# Single changes in a minibinder against a Triparma laevis phosphatase

A loop tryptophan, joined by an arginine, a pair of adjacent glutamates and a helical tyrosine, marked the site studied here on a magnesium-dependent phosphatase from Triparma laevis. The binder was a 66-residue miniprotein. All structures and binding effects were computed rather than measured, and may be mistaken.

Target sequence: MSTSRSLPSTIIFDLDDCLWSPEMYTLNSKPTKPITGELGTKGSGVIGVSNGSDTVKLFPSALKVCQRIAEGEFPNVTFGLASSSEEPTYSKSCLSGLDILPGLKMNELFPIQAIGRTRGLTSRKTTHFASLKKQHPEMVFSDTLFFDDCNWGDHVGDLNTSLGVKGIRTPNGLTEEEFEMGLDLFK

Starting binder: QSRLAILQKGLAKEQHKKRKAEERIRKYRAAGGTPSNREALRIQLFVLQEEEAEIAQLRAMIRALQ

A model of the two together, with the target as the first chain:
């Protein structure tokens, strides 16, 4: 059956200060130690990953959005990550450690990922989107939604001008309202 | 004025990132030559190069406003 609402075929998130905090570059060592707690209303799991002095946690609304994704609210949408992290191994440690639902790791939600500043990835996220397109050749940039805090440069503006990607700036971490605003760009 | 303030805030942030990259370079050089540490060092040297280029660009944009 046809639907009256279109979703973007692809949704891509930044990590640092968009889905989680703090930013990886501020950490003195790799966070590896799981911190357990409540996953909103969805039971218990790993809510943070710590290096002893810092604990990386999802923003509350980012966790909620990820739970909506994990529970199948957005069928036929491919989810991914674009992060120009200076410490990509720290980012990957957090993705492997954090739970979205009991027993479901954050890393499992994002089949395509471009993280770091090696192997053709730079501080400019057009390089990350080129990598994502290679991983998912069906990706159509003009049918792609991107979320980024843009506290280090206007990545949303750059990707829109350069590739036609639509995006929402999330300067204080992703909110549910900002997520809905992003979806509304495709109505 | 608000454009200048935005650029100056951006410059301060990039300078902070440069200092962190320099700290990480020292850390990985001191940690020895394992394959993991050599790769981490390569990343930080590239990050430092990018931060220096970004700082130079921001400084030029600030000078153009003054």
């Amino acid at each position: 059956m046809s639907t009256s609402r279109s979703l973007p075929s692809t949704i891509i998130f930044d990590l640092d200060d968009c889905l989680w905090s703090p930013e990886m570059y501020t950490l003195n060592s790799k966070p590896t130690k799981p911190i357990t707690g409540e996953l909103g209303t969805k039971g218990s799991g790993v809510i943070g990953v710590s290096n002893g002095s810092d604990t990386v946690k999802l923003f509350p609304s980012a966790l909620k959005v990820c739970q909506r994704i994990a529970e199948g609210e957005f069928p036929n949408v491919t989810f991914g990550l674009a992060s120009s992290s200076e410490e990509p191994t720290y980012s990957k440690s957090c993705l492997s450690g954090l739970d979205i639902l009991p027993g479901l790791k954050m890393n499992e939600l994002f089949p395509i990922q471009a993280i770091g500043r090696t192997r053709g990835l730079t501080s400019r996220k057009t390089t990350h989107f080129a990598s994502l397109k290679k991983q998912h050749p069906e990706m159509v940039f003009s049918d792609t939604l991107f979320f980024d805090d843009c506290n280090w440069g206007d990545h949303v503006g750059d990707l829109n001008t350069s590739l036609g990607v639509k995006g929402i700036r999330t300067p204080n971490g992703l909110t549910e309202e900002e997520f809905e605003m992003g979806l509304d760009l495709f109505k | 004025q608000s454009r200048l303030a935005i650029l100056q805030k951006g410059l301060a942030k990039e300078q902070h990132k440069k200092r962190k990259a320099e700290e990480r370079i020292r850390k990985y050089r001191a940690a020895g030559g394992t394959p993991s540490n050599r790769e981490a060092l390569r990343i930080q040297l590239f990050v430092l190069q990018e931060e220096e280029a970004e700082i130079a660009q921001l400084r030029a944009m600030i000078r153009a406003l003054q």

Binder helix 1 laid K13, H16, K17, K20 and R24 across a target surface that included W152, Y25, T26, E86 and E87. On helix 2, binder F46, V47, E50 and E51 gathered around target R117. Each mutant was made from the running best and compared with it.

## 1. V47I

V47I ranked worse than the starting design. Binder V47, on helix 2, had packed against target E86 and R117. Isoleucine keeps valine's branched shape and adds one carbon, but the mutant could not be placed on the target reliably, so no contacts were available to explain the result. The starting design remained the running best.

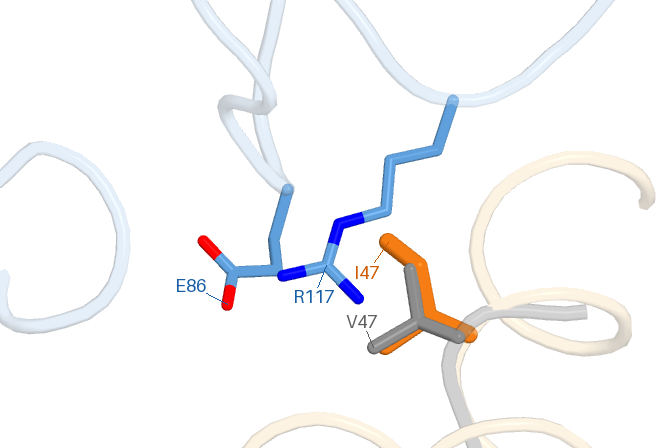
V47I near target E86 and R117, with the old side chain in gray, the new one in orange and target residues in blue. Here and below, any dashes link polar atoms that lie close in one sampled model; the discussion ignores those that don't recur across predictions.

## 2. E14M

The E14M mutant was expected to be a stronger binder. On helix 1, binder E14 had only grazed target W152, whereas methionine packed against it. A flexible, nonpolar side chain plausibly suited the indole ring better than a carboxylate. Elsewhere, binder R24 gained a salt bridge to target E86, and binder E51 lost one to target R117. This mutant became the running best.

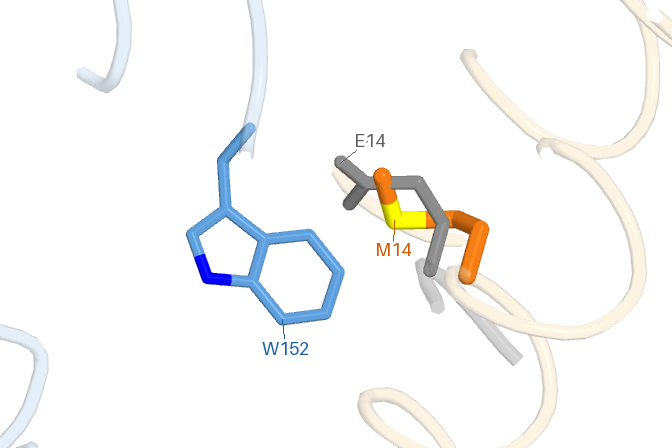
E14M beside target W152.

## 3. K27S

K27S underperformed in silico. From helix 1, binder K27 had hydrogen-bonded to target Y90 and the backbone of N28; serine, probably too short, made no lasting contact. Binder K20 and R24 found new hydrogen bonds, to target N28 and the L27 backbone respectively. However, R24 lost its salt bridge to target E86, and binder K13 lost a hydrogen bond to the backbone of target N151. Lysine was kept.

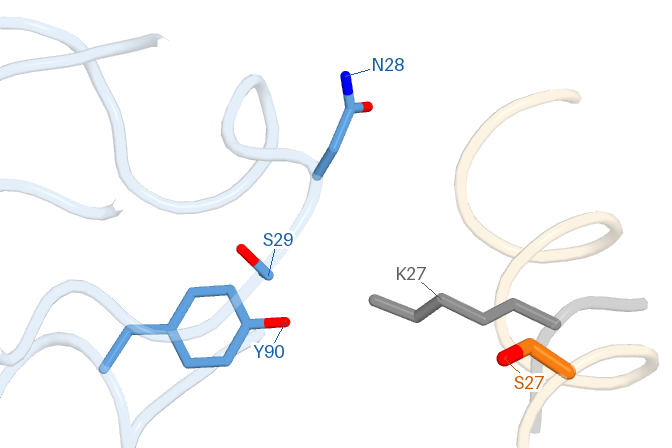
K27S with target N28, S29 and Y90.

## 4. V47I

Made again, now alongside M14, V47I ranked far worse. Valine's packing against target E86 and R117 again gave way to an uncertain binding arrangement, leaving the cause unclear. The E14M design stayed the running best.

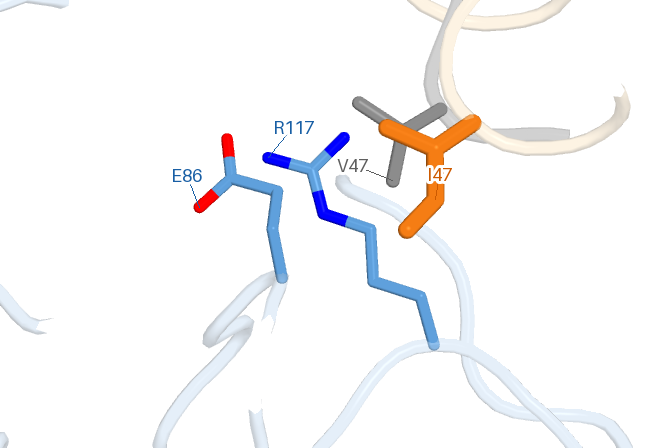
V47I next to target E86 and R117.

## 5. F46I

F46I was predicted to be highly damaging. The ring of binder F46, on helix 2, had rested on target R117 and T122, while isoleucine made only marginal contact with R117. Binder E50 also lost its hydrogen bonds to target S123, and binder K13 its bond to the target N151 backbone, although binder K20 gained one to target N28. The broad aromatic face may have both covered the arginine and steadied neighboring contacts. Phenylalanine was retained.

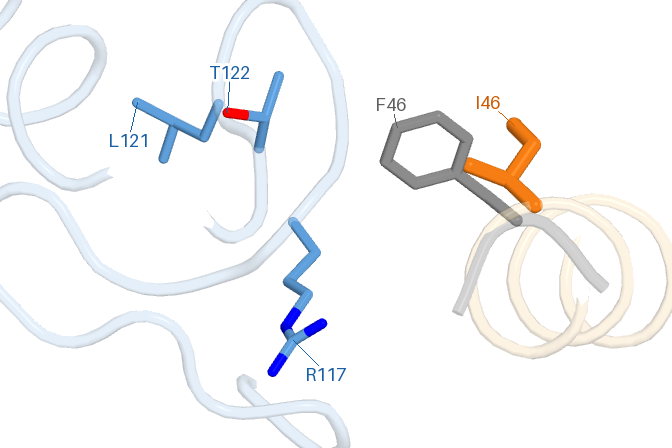
F46I with target R117, L121 and T122.

## 6. Q44Y

A much weaker binder was expected from Q44Y. The amide of binder Q44, on helix 2, had hydrogen-bonded to the backbone of target E86. No dependable complex was obtained with tyrosine, whose bulky, rigid ring may have fitted poorly so near the target's main chain. The change was dropped.

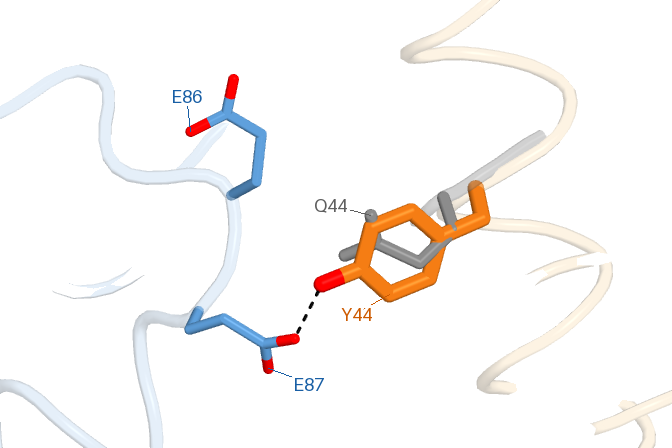
Q44Y near target E86 and E87.

## 7. R24F

R24F ranked far below the running best. Binder R24, on helix 1, had formed salt bridges with target E86 and E87, hydrogen-bonded to the Y25 backbone, and packed on Y25 and E87. Phenylalanine offers neither charge nor a hydrogen-bond donor, which probably explains why the mutant found no convincing position on the target. Arginine stayed.

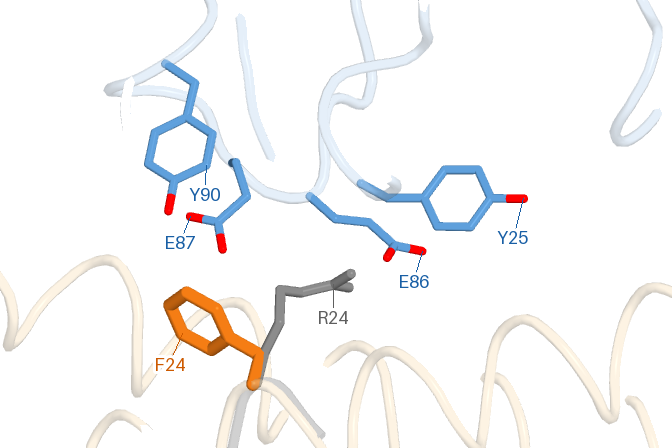
R24F laid onto the earlier design's pose, with target Y25, E86, E87 and Y90.

## 8. V47F

The V47F mutant underperformed by a wide margin in silico. Valine had sat against target E86 and R117, and with phenylalanine the binder's placement became unreliable. A full ring may have been too large for that space, and the change was discarded.

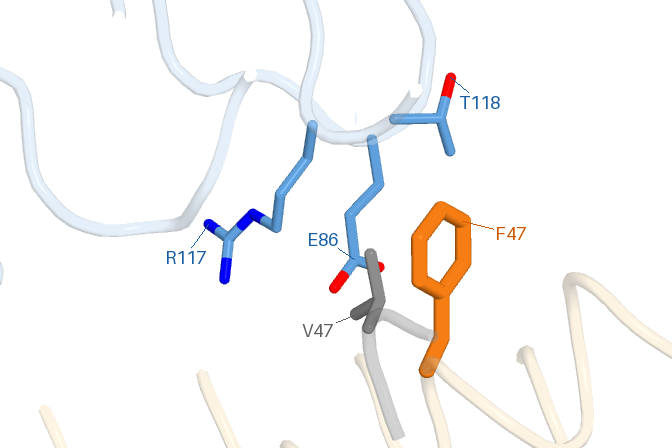
V47F with target E86, R117 and T118.

## 9. E54N

E54N greatly outperformed the running best in silico. Binder E54, on helix 2, had made no persistent target contact. Asparagine hydrogen-bonded to target S123 and packed against W152, suggesting that a shorter, neutral amide fitted where a carboxylate had not.

Helix 1 contacts changed too. Binder K13 exchanged its bond to the target N151 backbone for salt bridges with D17 and E23, and binder H16 gained a hydrogen bond to target Y25. Binder K17 no longer lay close to the like charge of target R117, while binder R24 lost its salt bridge to target E86. The benefit may therefore have extended beyond position 54. E14M+E54N became the running best.

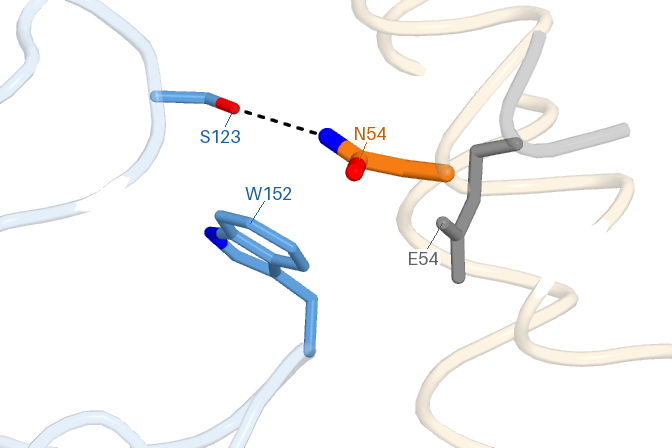
E54N with target S123 and W152.

## 10. K20R

K20R was predicted to be tolerated, with essentially no change in rank. Like the lysine on helix 1, arginine packed on target Y25 and T26, and it added hydrogen bonds to N28 and the backbones of Y25, T26 and L27. These brought no evident gain, perhaps because they merely replaced bonds to water. The running best kept K20.

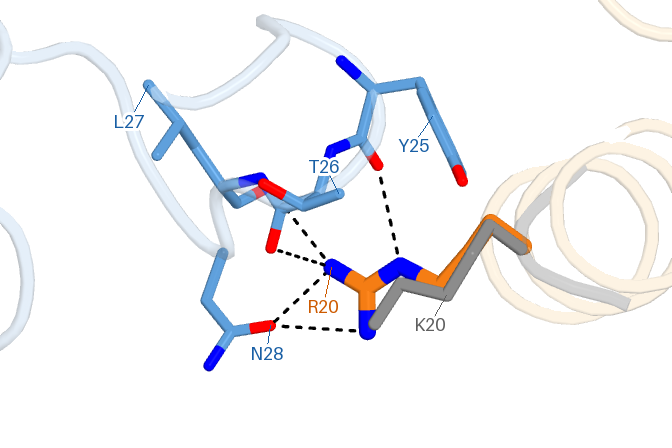
K20R along target Y25, T26, L27 and N28.

## 11. I43V

I43V ranked about level with the running best. At this helix 2 position, both isoleucine and valine packed on target T118, so the extra carbon appeared dispensable. The change was not carried forward.

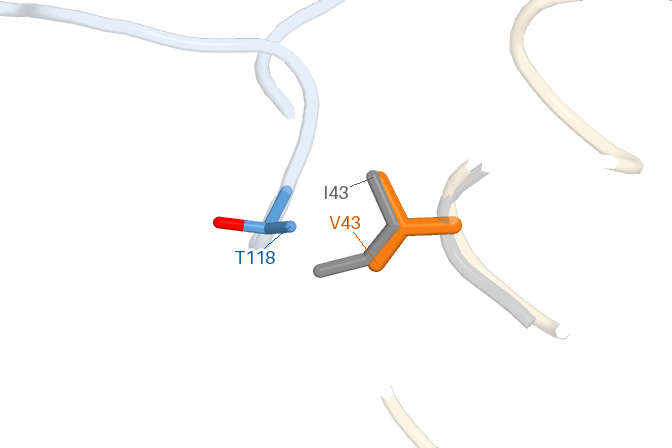
I43V beside target T118.

## 12. N54V

With N54V, the binder was expected to be far weaker. Asparagine had linked target S123 and W152, through a hydrogen bond and packing respectively. Valine is similar in size but cannot make that side-chain bond, and the mutant had no well-defined docking position. Polarity seemed to matter here, and N54 was kept.

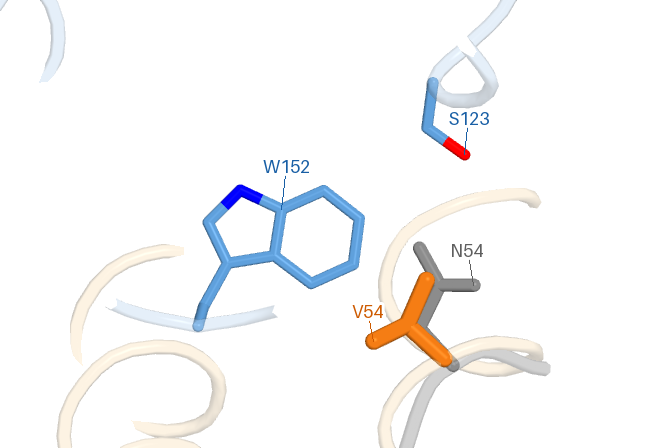
N54V laid onto the earlier design's pose, with target S123 and W152.

## 13. V47I

In the E14M+E54N background, V47I left the ranking about unchanged. Isoleucine packed on target E86 and R117 as valine had, although binder Q44 lost its hydrogen bond to the E86 backbone. The earlier losses thus did not reflect an absolute lack of room; the interface containing N54 may have absorbed a small disturbance more easily. Valine remained in the running best.

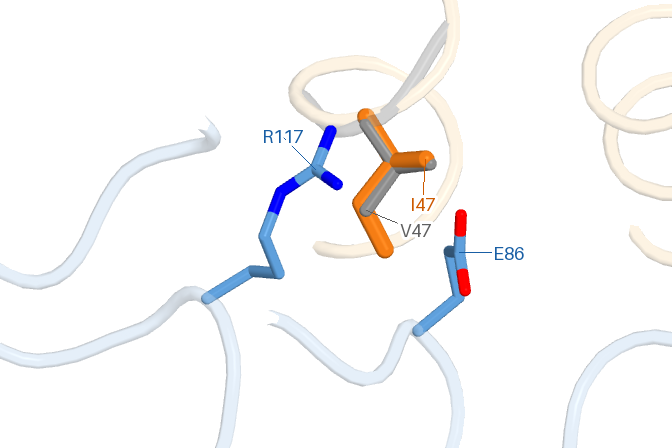
V47I against target E86 and R117.

## 14. E50R

A large drop in rank followed E50R. Binder E50, on helix 2, had formed a salt bridge with target R117, packed on T122 and S123, and hydrogen-bonded to the S123 backbone. Reversing the charge presumably turned attraction to R117 into repulsion, and no trustworthy complex emerged. Glutamate was retained.

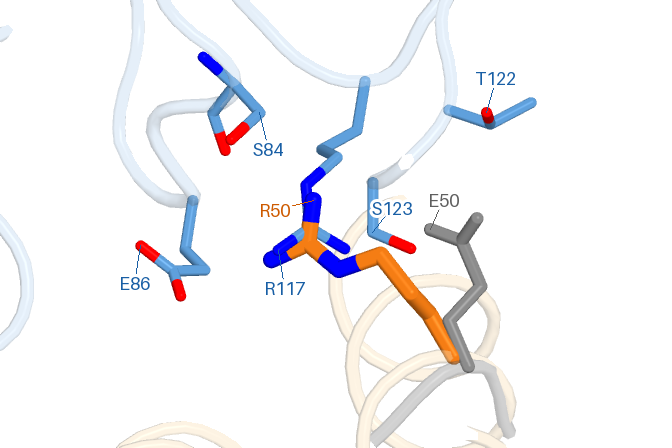
E50R laid onto the earlier design's pose, with target S84, E86, R117, T122 and S123.

## 15. V47E

V47E was predicted to be severely damaging. Valine had packed on target E86 and R117, and the glutamate mutant could not be positioned with confidence. Although a carboxylate might pair with R117, it would also lie near E86 and be partly shielded from water, which probably cost more. The change was not adopted.

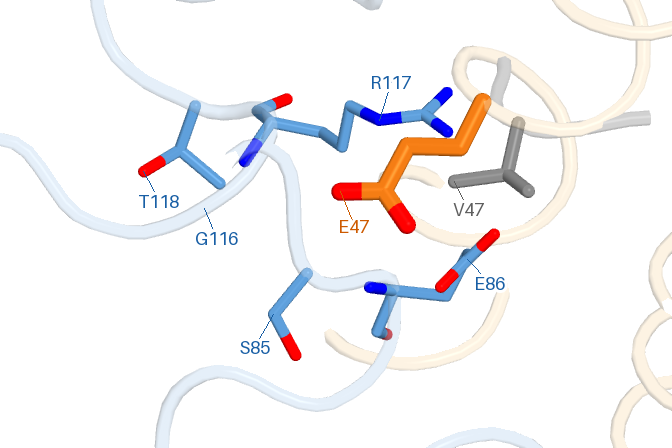
V47E laid onto the earlier design's pose, with target S85, E86, G116, R117 and T118.

## 16. N54W

The N54W mutant ranked far worse. Asparagine's contacts with target S123 and W152 were replaced by no credible binding mode. Tryptophan could in principle stack on W152, but it was probably too bulky to reproduce the small amide's fit against S123. The running best was unchanged.

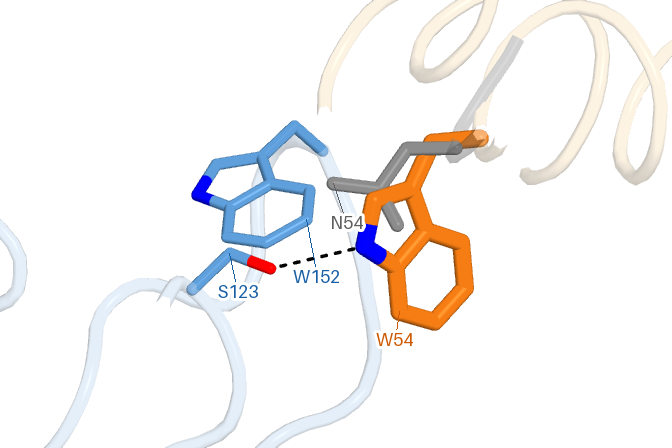
N54W with target S123 and W152.

## Final design and preferences of the site

The best design overall was E14M+E54N, which ranked far better than the start and had a confidently predicted interface.

Final binder: QSRLAILQKGLAKMQHKKRKAEERIRKYRAAGGTPSNREALRIQLFVLQEEEANIAQLRAMIRALQ

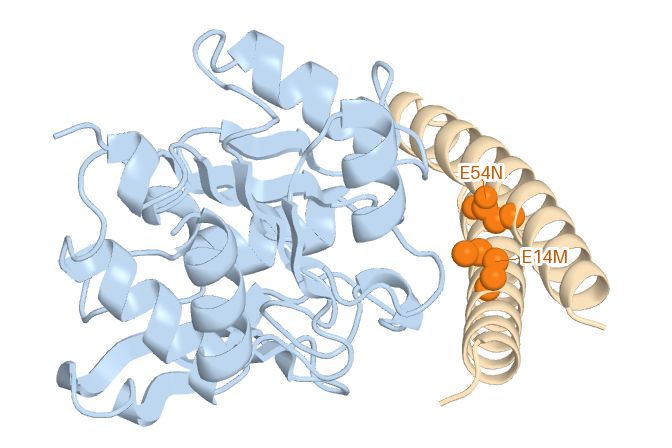
The final complex, with the target in pale blue, the binder in pale orange and the side chains that differ from the start as orange spheres.

The predictions favored uncharged partners for target W152: a flexible nonpolar methionine at binder position 14, and a small polar asparagine at 54 that also reached target S123. Glutamate, valine and tryptophan all fared much worse at 54.

Around target R117, they favored an aromatic ring at binder position 46, a negative charge at 50 and a compact aliphatic residue at 47, where valine was more dependable than isoleucine. Glutamine at 44 suited the backbone of target E86.

Along helix 1, the models paired positive binder residues with the target's acids: K13 with D17 and E23, K17 with E23 and E86, and R24 with E87. Of these, only R24 was tested by substitution. Lysine was preferred to serine at 27, although its contacts did not persist in the final model. Position 20 accepted lysine or arginine, and 43 isoleucine or valine.

The changes to avoid, according to the predictions, were large rings at 24, 44, 47 or 54, a carboxylate at 47, loss of the ring at 46 and charge reversal at 50.